# Side-chain edits in a nanobody against a bacterial DUF4242 protein

## The starting design

The target was a bacterial DUF4242 domain-containing protein, possibly a single domain of it, and the binder was a 118-residue nanobody (VHH). All structures and effects on binding were predicted computationally, not measured.

Target sequence: MRGTISSDGEISMPRYLVTRTLPPLSQEQLAAVGKSVVATCDRMGMQWVRSHITSDGKRSFCEFEAPSAEACRKHAEAAGLPVDEVIAIGAEIGPDQFR

Starting nanobody: QVQLQESGGGLVQAGGSLRLSCAGSGRITDDFVMAWFRQAPGKEREFVSSIFLSAGLPVYRDSVKGRFTIARDNAANAVYLQMNSLKPEDTAVYYCAAIDTTDGEKYWGQGTQVTVSS

In silico complex, binder last:
Amino acid sequence: MRGTISSDGEISMPRYLVTRTLPPLSQEQLAAVGKSVVATCDRMGMQWVRSHITSDGKRSFCEFEAPSAEACRKHAEAAGLPVDEVIAIGAEIGPDQFR
Amino acid sequence: QVQLQESGGGLVQAGGSLRLSCAGSGRITDDFVMAWFRQAPGKEREFVSSIFLSAGLPVYRDSVKGRFTIARDNAANAVYLQMNSLKPEDTAVYYCAAIDTTDGEKYWGQGTQVTVSS
């Protein structure tokens, strides 16, 4: 599975939102998890875009560029992390697009 | 260089318990994640549980939550998987894995057979 080459020559893979349930993490625990996510992305040719973590710390919404939903599930397994859902993202919009 | 050896597998009746152990040799630092995977005949290997060593954070697949417990032996390069309320669906070869979170390298044990009879 390969991403789409953008107009500026960069490869743009499909984007996915991976949701997870974890206990609230200390700063040290978040660092350990983040290191694992980054290293696993590097080995699999995926890109971690950003994550949002709920205010109670129990849910995370992690955005990745990846060739498929299955790649995201395999990434989570290789990184040692759970997955609730892998949701394909069709569009990203924001206020700058409407000014 | 990391080598892993699983032990504790065997034959058990449904509803029973087993404790798997994974002994590591070589350099396993707190930057590692220790994990258990399993593979049943004719199926792909699947994640079971992991523990982030630096943080003591256990992680479980949904189907084993509440039945399985992963824990680190603080005095050794070892992790355990306590498996309670075993079901025939848990029958598989169980593999220990060590994941170096600094570079993503994975190391595998040779596996231990768990067979749950009804």

Residues are numbered sequentially along each chain, without an antibody numbering scheme.

CDR2 sat on a largely nonpolar patch. Its Phe52 packed against target Ala32, Val33, Ser36, Gly80 and Leu81, Ser50 hydrogen-bonded to the target's Gly80 backbone, and Ala55, Leu57 and Val59 covered neighbouring residues. Framework Phe37 and Phe47 rested on target Glu77, while CDR3 lay along the helix bearing Ser36 and Arg43. Salt bridges joined binder Asp31, Glu44 and Glu105 to target Lys35, Lys74 and Arg43, respectively.

Each trial edited the best design so far, called the parent, and was compared with it.

## The CDR2 edge and CDR3

Trial 1, Gly56→Asp in CDR2, was expected to enhance affinity and was carried forward. Glycine had no consistent contact, and aspartate only grazed target Gln29, so the contacts did not explain the gain.

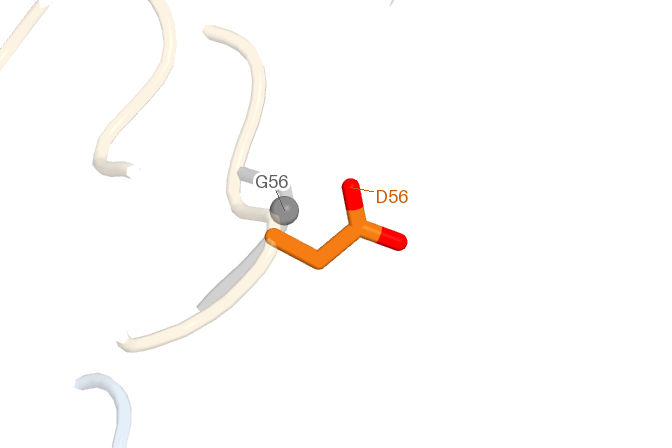
Gly56→Asp, with the old side chain in gray and the new in orange; target residues, blue in these close-ups, are too distant to appear here. Here and below, any dashes link polar atoms that lie close in one sampled model; some don't hold up in repeat predictions, and the text doesn't count them.

Trial 2 combined Thr101→Ser + Glu105→Arg in CDR3, and the pair was superior by the score and retained. Serine packed on target Ser36 as threonine had. Glu105, by then only brushing target Arg43, gave way to an arginine that packed against it, and binder Ala55 gained contact with target Glu28. Arginines can stack despite their like charges, but neither edit could be credited alone.

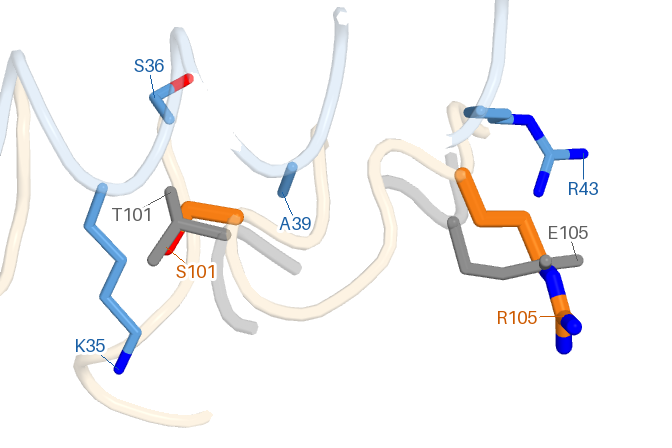
Thr101→Ser + Glu105→Arg with target Lys35, Ser36, Ala39 and Arg43.

In trial 3, Arg105→Ile was expected to reduce affinity. Isoleucine removed the like-charge pairing but scarcely reached target Arg43, and new contact between binder Phe52 and target Ser36 did not compensate. Arginine's longer reach may have outweighed its charge penalty.

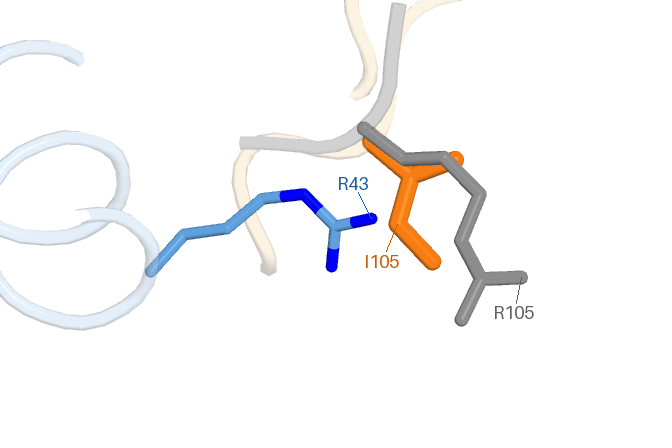
Arg105→Ile beside target Arg43.

Trial 4 introduced Lys106→Asn in CDR3, which was far superior by the score and became the parent. Lysine had only packed on target Ala78, whereas asparagine also hydrogen-bonded to its backbone. The short amide probably anchored this end of the loop better than a long, flexible side chain.

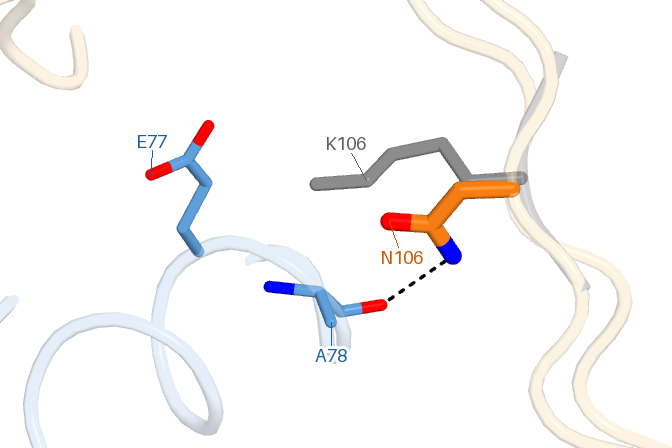
Lys106→Asn with target Glu77 and Ala78.

## Around the nonpolar patch

Phe52→Arg, the CDR2 edit of trial 5, was expected to reduce affinity greatly. Phenylalanine had bridged target Ala32, Val33, Gly80 and Leu81, and with arginine no reliable binding pose emerged. Burying a charge among these nonpolar residues was probably costly.

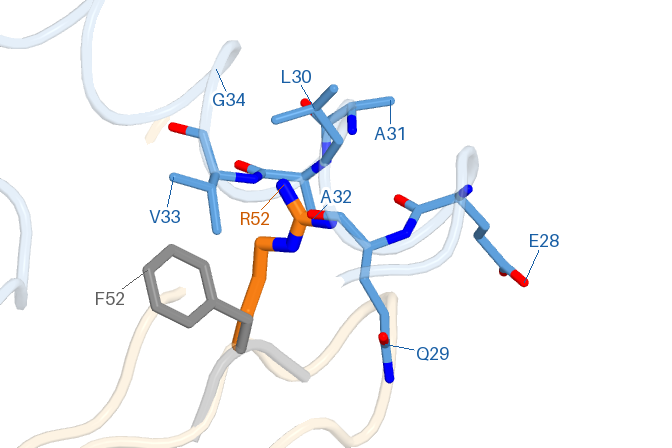
Phe52→Arg laid onto the parent's pose, with target residues Glu28 to Gly34.

Trial 6 tested Ile99→Tyr in CDR3 and proved far inferior by the score. Isoleucine had packed on target Ala78, but the tyrosine variant could not be placed with confidence. The space may have been too tight for an aromatic ring.

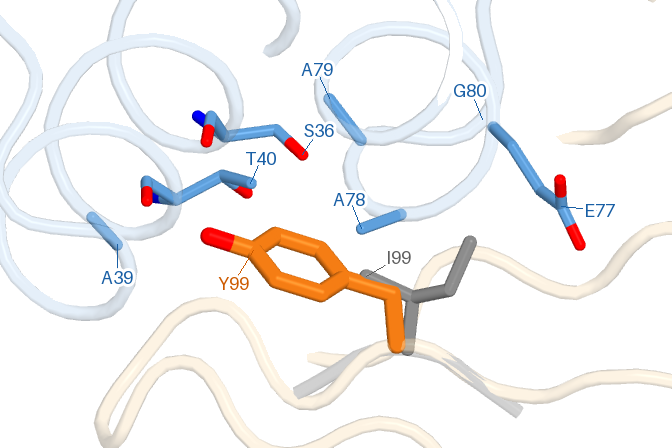
Ile99→Tyr laid onto the parent's pose, with target Ser36, Ala39, Thr40 and Glu77 to Gly80.

For Phe52→Leu in trial 7, a large reduction in affinity was expected. Leucine touched target Val33 and Ser36 but gave up Ala32, Gly80 and Leu81. Binder Asp31 lost its salt bridge, Ala55 left target Glu28, and Arg105 moved away from target Arg43. Hydrophobicity alone seemed insufficient without the ring's breadth.

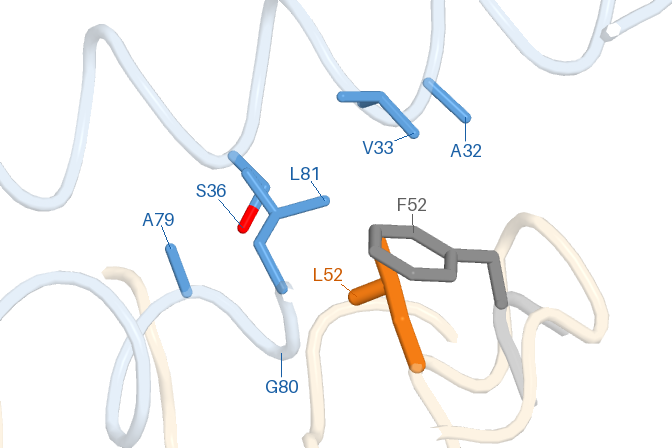
Phe52→Leu with target Ala32, Val33, Ser36 and Ala79 to Leu81.

Trial 8 paired Ser54→Asn + Ile99→Phe, giving a design far inferior by the score. In CDR2, asparagine skimmed target Glu28 and Ala32 just as serine had. Phenylalanine extended the packing at position 99 from target Ala78 to Glu77 and Gly80, while binder Ala55 lost target Glu28. The added contacts did not explain the decline; crowding by the ring would fit trial 6, although the edits were not separated.

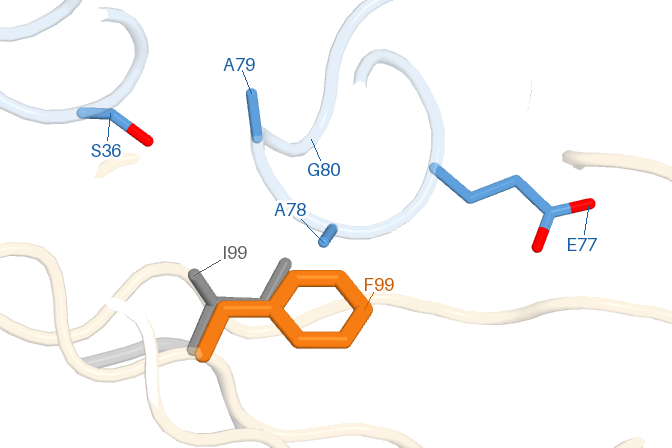
Ile99→Phe with target Ser36 and Glu77 to Gly80.

With Phe52→Met + Arg105→Ala in trial 9, affinity was expected to fall sharply. Methionine kept only target Val33 and Leu81, and alanine had no lasting contact in place of the packing on target Arg43. The pose shifted: binder Val33 met target Gly80 and Ala55 formed a backbone hydrogen bond to target Gln29, but framework Phe47 lost target Gly80, Leu81 and Pro82. Either edit could have contributed.

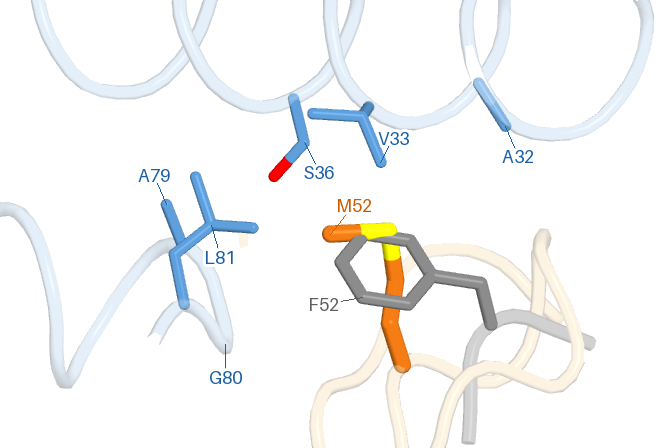
Phe52→Met with target Ala32, Val33, Ser36 and Ala79 to Leu81.

## Facing the target's Ala78 to Leu81 segment

Trial 10, Ser50→Phe + Asp103→Glu, was far inferior by the score. Ser50 in CDR2 had packed on target Gly80 and bonded to its backbone, whereas Asp103 in CDR3 had only grazed target Ala39 and Arg43. The variant had no dependable pose. Replacing a closely held hydroxyl with a ring was the likelier cause, though this was not isolated.

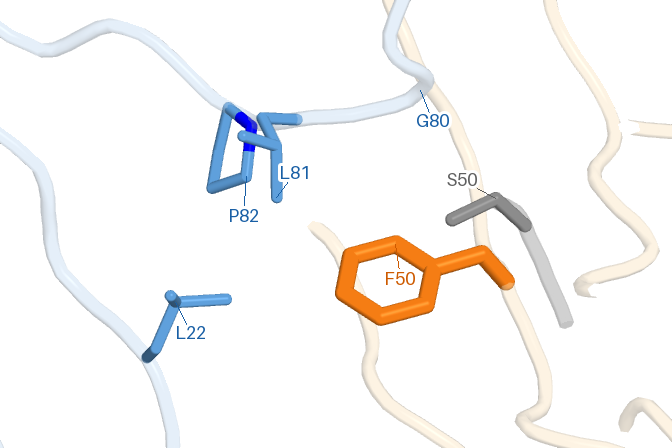
Ser50→Phe with target Leu22, Gly80, Leu81 and Pro82.

Asn106→His was expected to reduce affinity in trial 11. Histidine still packed on target Ala78 but lacked the hydrogen bond to its backbone. Lysine had lacked it too, supporting the inference that this bond gave asparagine its advantage.

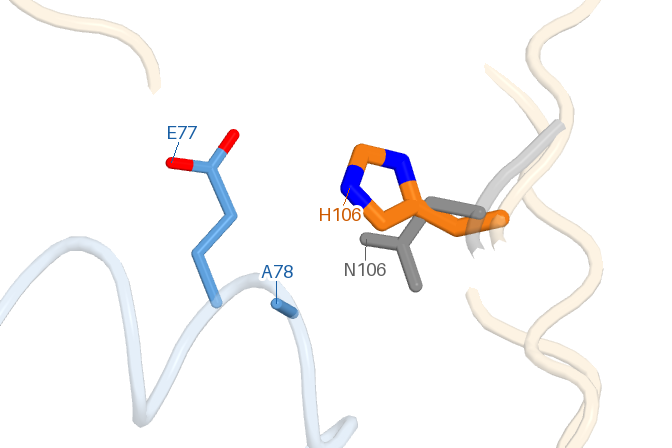
Asn106→His with target Glu77 and Ala78.

Trial 12 made the edit Phe52→Lys, which was expected to reduce affinity severely. As with arginine, the model found no convincing pose. A flexible, charged chain presumably could not replace a flat ring spanning target Ala32, Val33, Gly80 and Leu81.

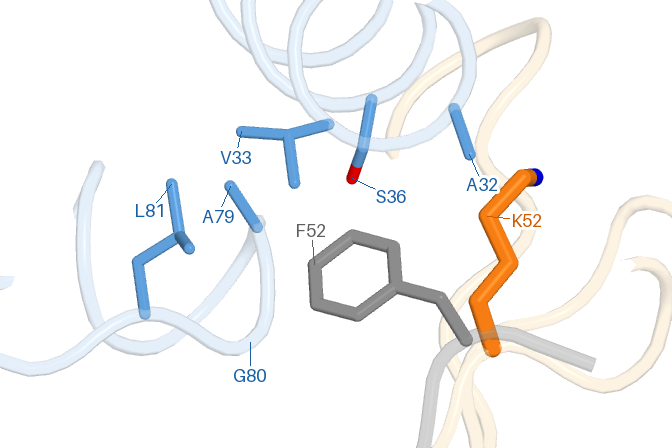
Phe52→Lys laid onto the parent's pose, with target Ala32, Val33, Ser36 and Ala79 to Leu81.

## The target's Lys35 to Arg43 helix and the Gly80 loop

In trial 13, Gly104→His in CDR3 was far inferior by the score. Glycine had lightly touched target Ala39, Thr40 and Arg43; histidine packed on Ala39 and Arg43 and made a backbone hydrogen bond to the latter. However, binder Asp31 lost its salt bridge, Ser101 left target Ser36, and Arg105 drew away from target Arg43. The added side chain may have displaced the neighbouring loops.

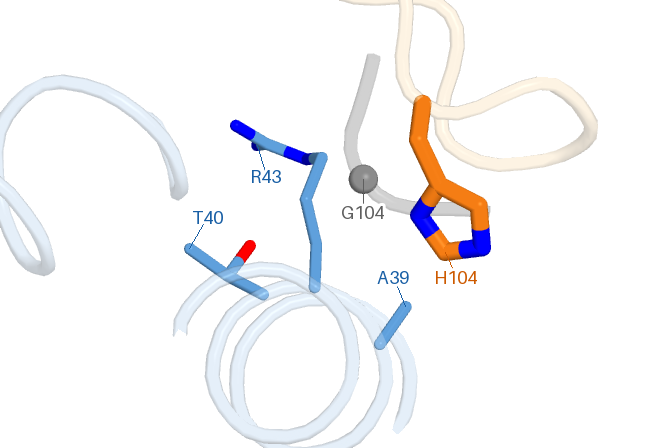
Gly104→His with target Ala39, Thr40 and Arg43.

A steep drop in affinity was expected for Ser50→Asp + Ser54→Glu in trial 14. Ser50 had bonded to the target's Gly80 backbone and Ser54 had skimmed target Glu28 and Ala32, but the variant's pose was uncertain. A carboxylate cannot donate a hydrogen bond as serine can, and Glu54 might have been repelled by target Glu28. The two effects could not be distinguished.

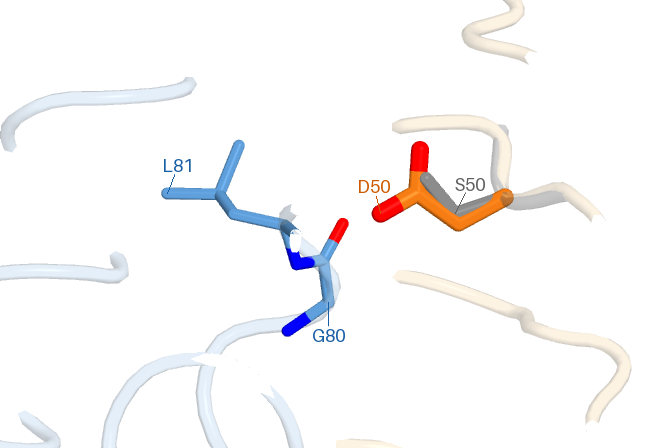
Ser50→Asp laid onto the parent's pose, with target Gly80 and Leu81.

Trial 15, Thr102→Val in CDR3, was about level by the score, and the parent was kept. These similarly shaped residues both made only marginal contact with target Lys35 and Ala39, so the hydroxyl appeared dispensable. Binder Ala55 lost target Glu28 at no evident cost.

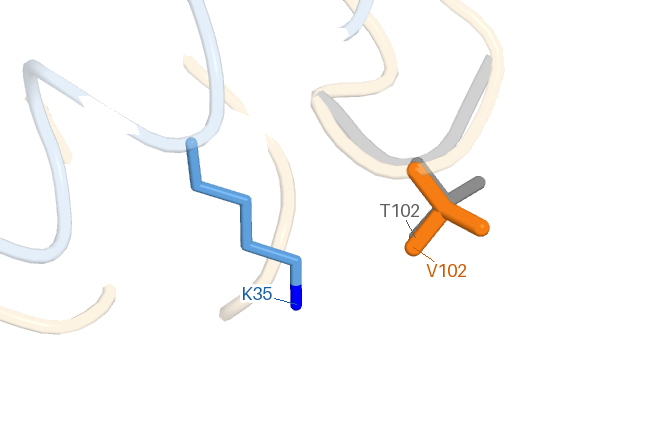
Thr102→Val beside target Lys35.

Gly104→Gln, in trial 16, was expected to reduce affinity substantially. Glutamine packed on target Ala39, Thr40 and Arg43, which glycine had only brushed, with a hydrogen bond to Thr40 and a backbone one to Arg43. Yet the Asp31 salt bridge and the packing of binder Ala55 and Ser101 disappeared. As with histidine, local gains apparently came at the expense of the wider fit.

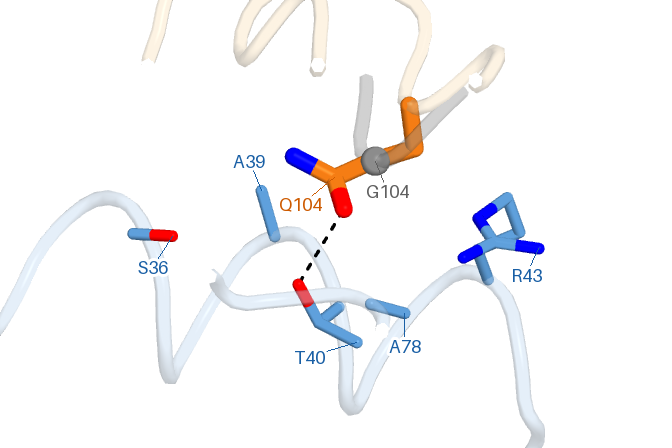
Gly104→Gln with target Ser36, Ala39, Thr40, Arg43 and Ala78.

Trial 17 tested Ser50→Arg, and the result was far inferior by the score. Serine's snug, hydrogen-bonded contact with target Gly80 gave way to a complex that could not be modelled confidently. This single edit suggested that the site had little room for anything larger, in line with the phenylalanine and aspartate variants.

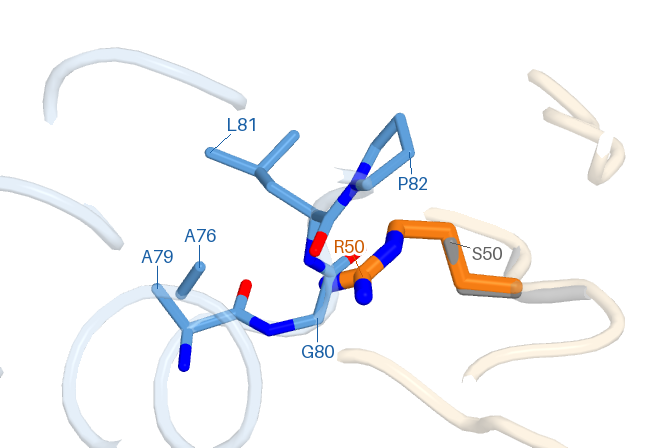
Ser50→Arg laid onto the parent's pose, with target Ala76 and Ala79 to Pro82.

In trial 18, Ser101→Tyr was expected to reduce affinity by a wide margin. Serine had packed only on target Ser36, while tyrosine also covered Ala32 and Lys35. The salt bridge from binder Asp31 to that lysine was lost, possibly because the ring intruded on it.

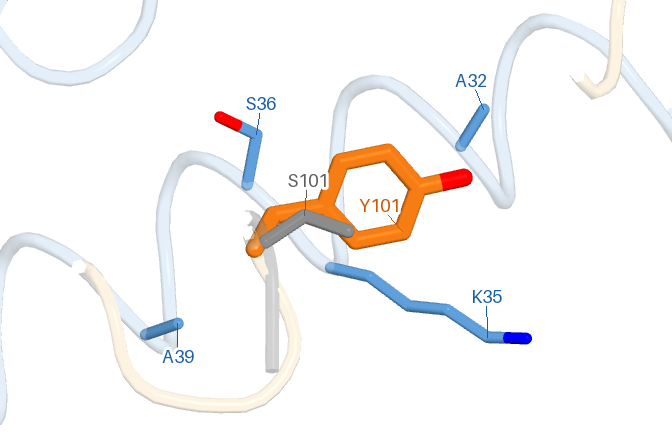
Ser101→Tyr with target Ala32, Lys35, Ser36 and Ala39.

## The resulting complex

The best design came from trial 4 and carried Gly56→Asp + Thr101→Ser + Glu105→Arg + Lys106→Asn. It was far superior to the start by the score, with a confidently predicted interface.

Final nanobody: QVQLQESGGGLVQAGGSLRLSCAGSGRITDDFVMAWFRQAPGKEREFVSSIFLSADLPVYRDSVKGRFTIARDNAANAVYLQMNSLKPEDTAVYYCAAIDSTDGRNYWGQGTQVTVSS

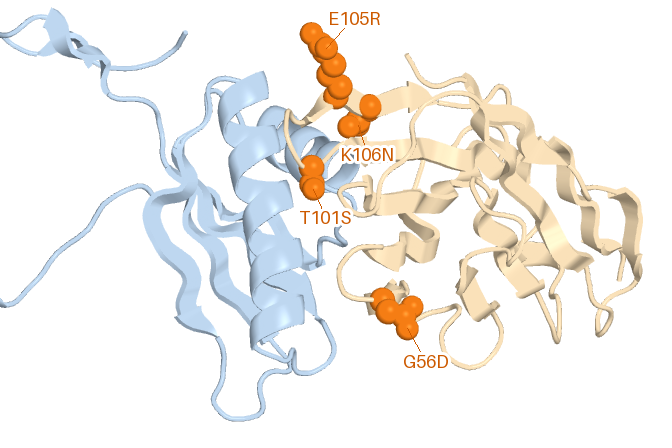
The final complex, with the target in pale blue, the binder in pale orange and side chains that differ from the start as orange spheres.

## What the target wants from a binder

The predictions favored phenylalanine at binder position 52, spanning target Ala32, Val33, Gly80 and Leu81, with Phe37, Phe47, Leu57 and Val59 packing around it. They also favored compact hydrogen-bonding residues facing the target's backbone: Ser50 at Gly80 and Asn106 at Ala78.

In CDR3, the preferred arrangement was isoleucine at 99, a small residue at 101, glycine at 104 and a long arginine at 105 against target Arg43. Position 102 accepted threonine or valine, and aspartate was favored at 56 for unclear reasons.

The predictions disfavored charged or aliphatic replacements for Phe52, aromatic rings at 99 and 101, and added bulk at 50 and 104. Extra local contacts did not rescue designs that lost the salt bridge from binder Asp31 to target Lys35, each of which was expected to bind far more weakly.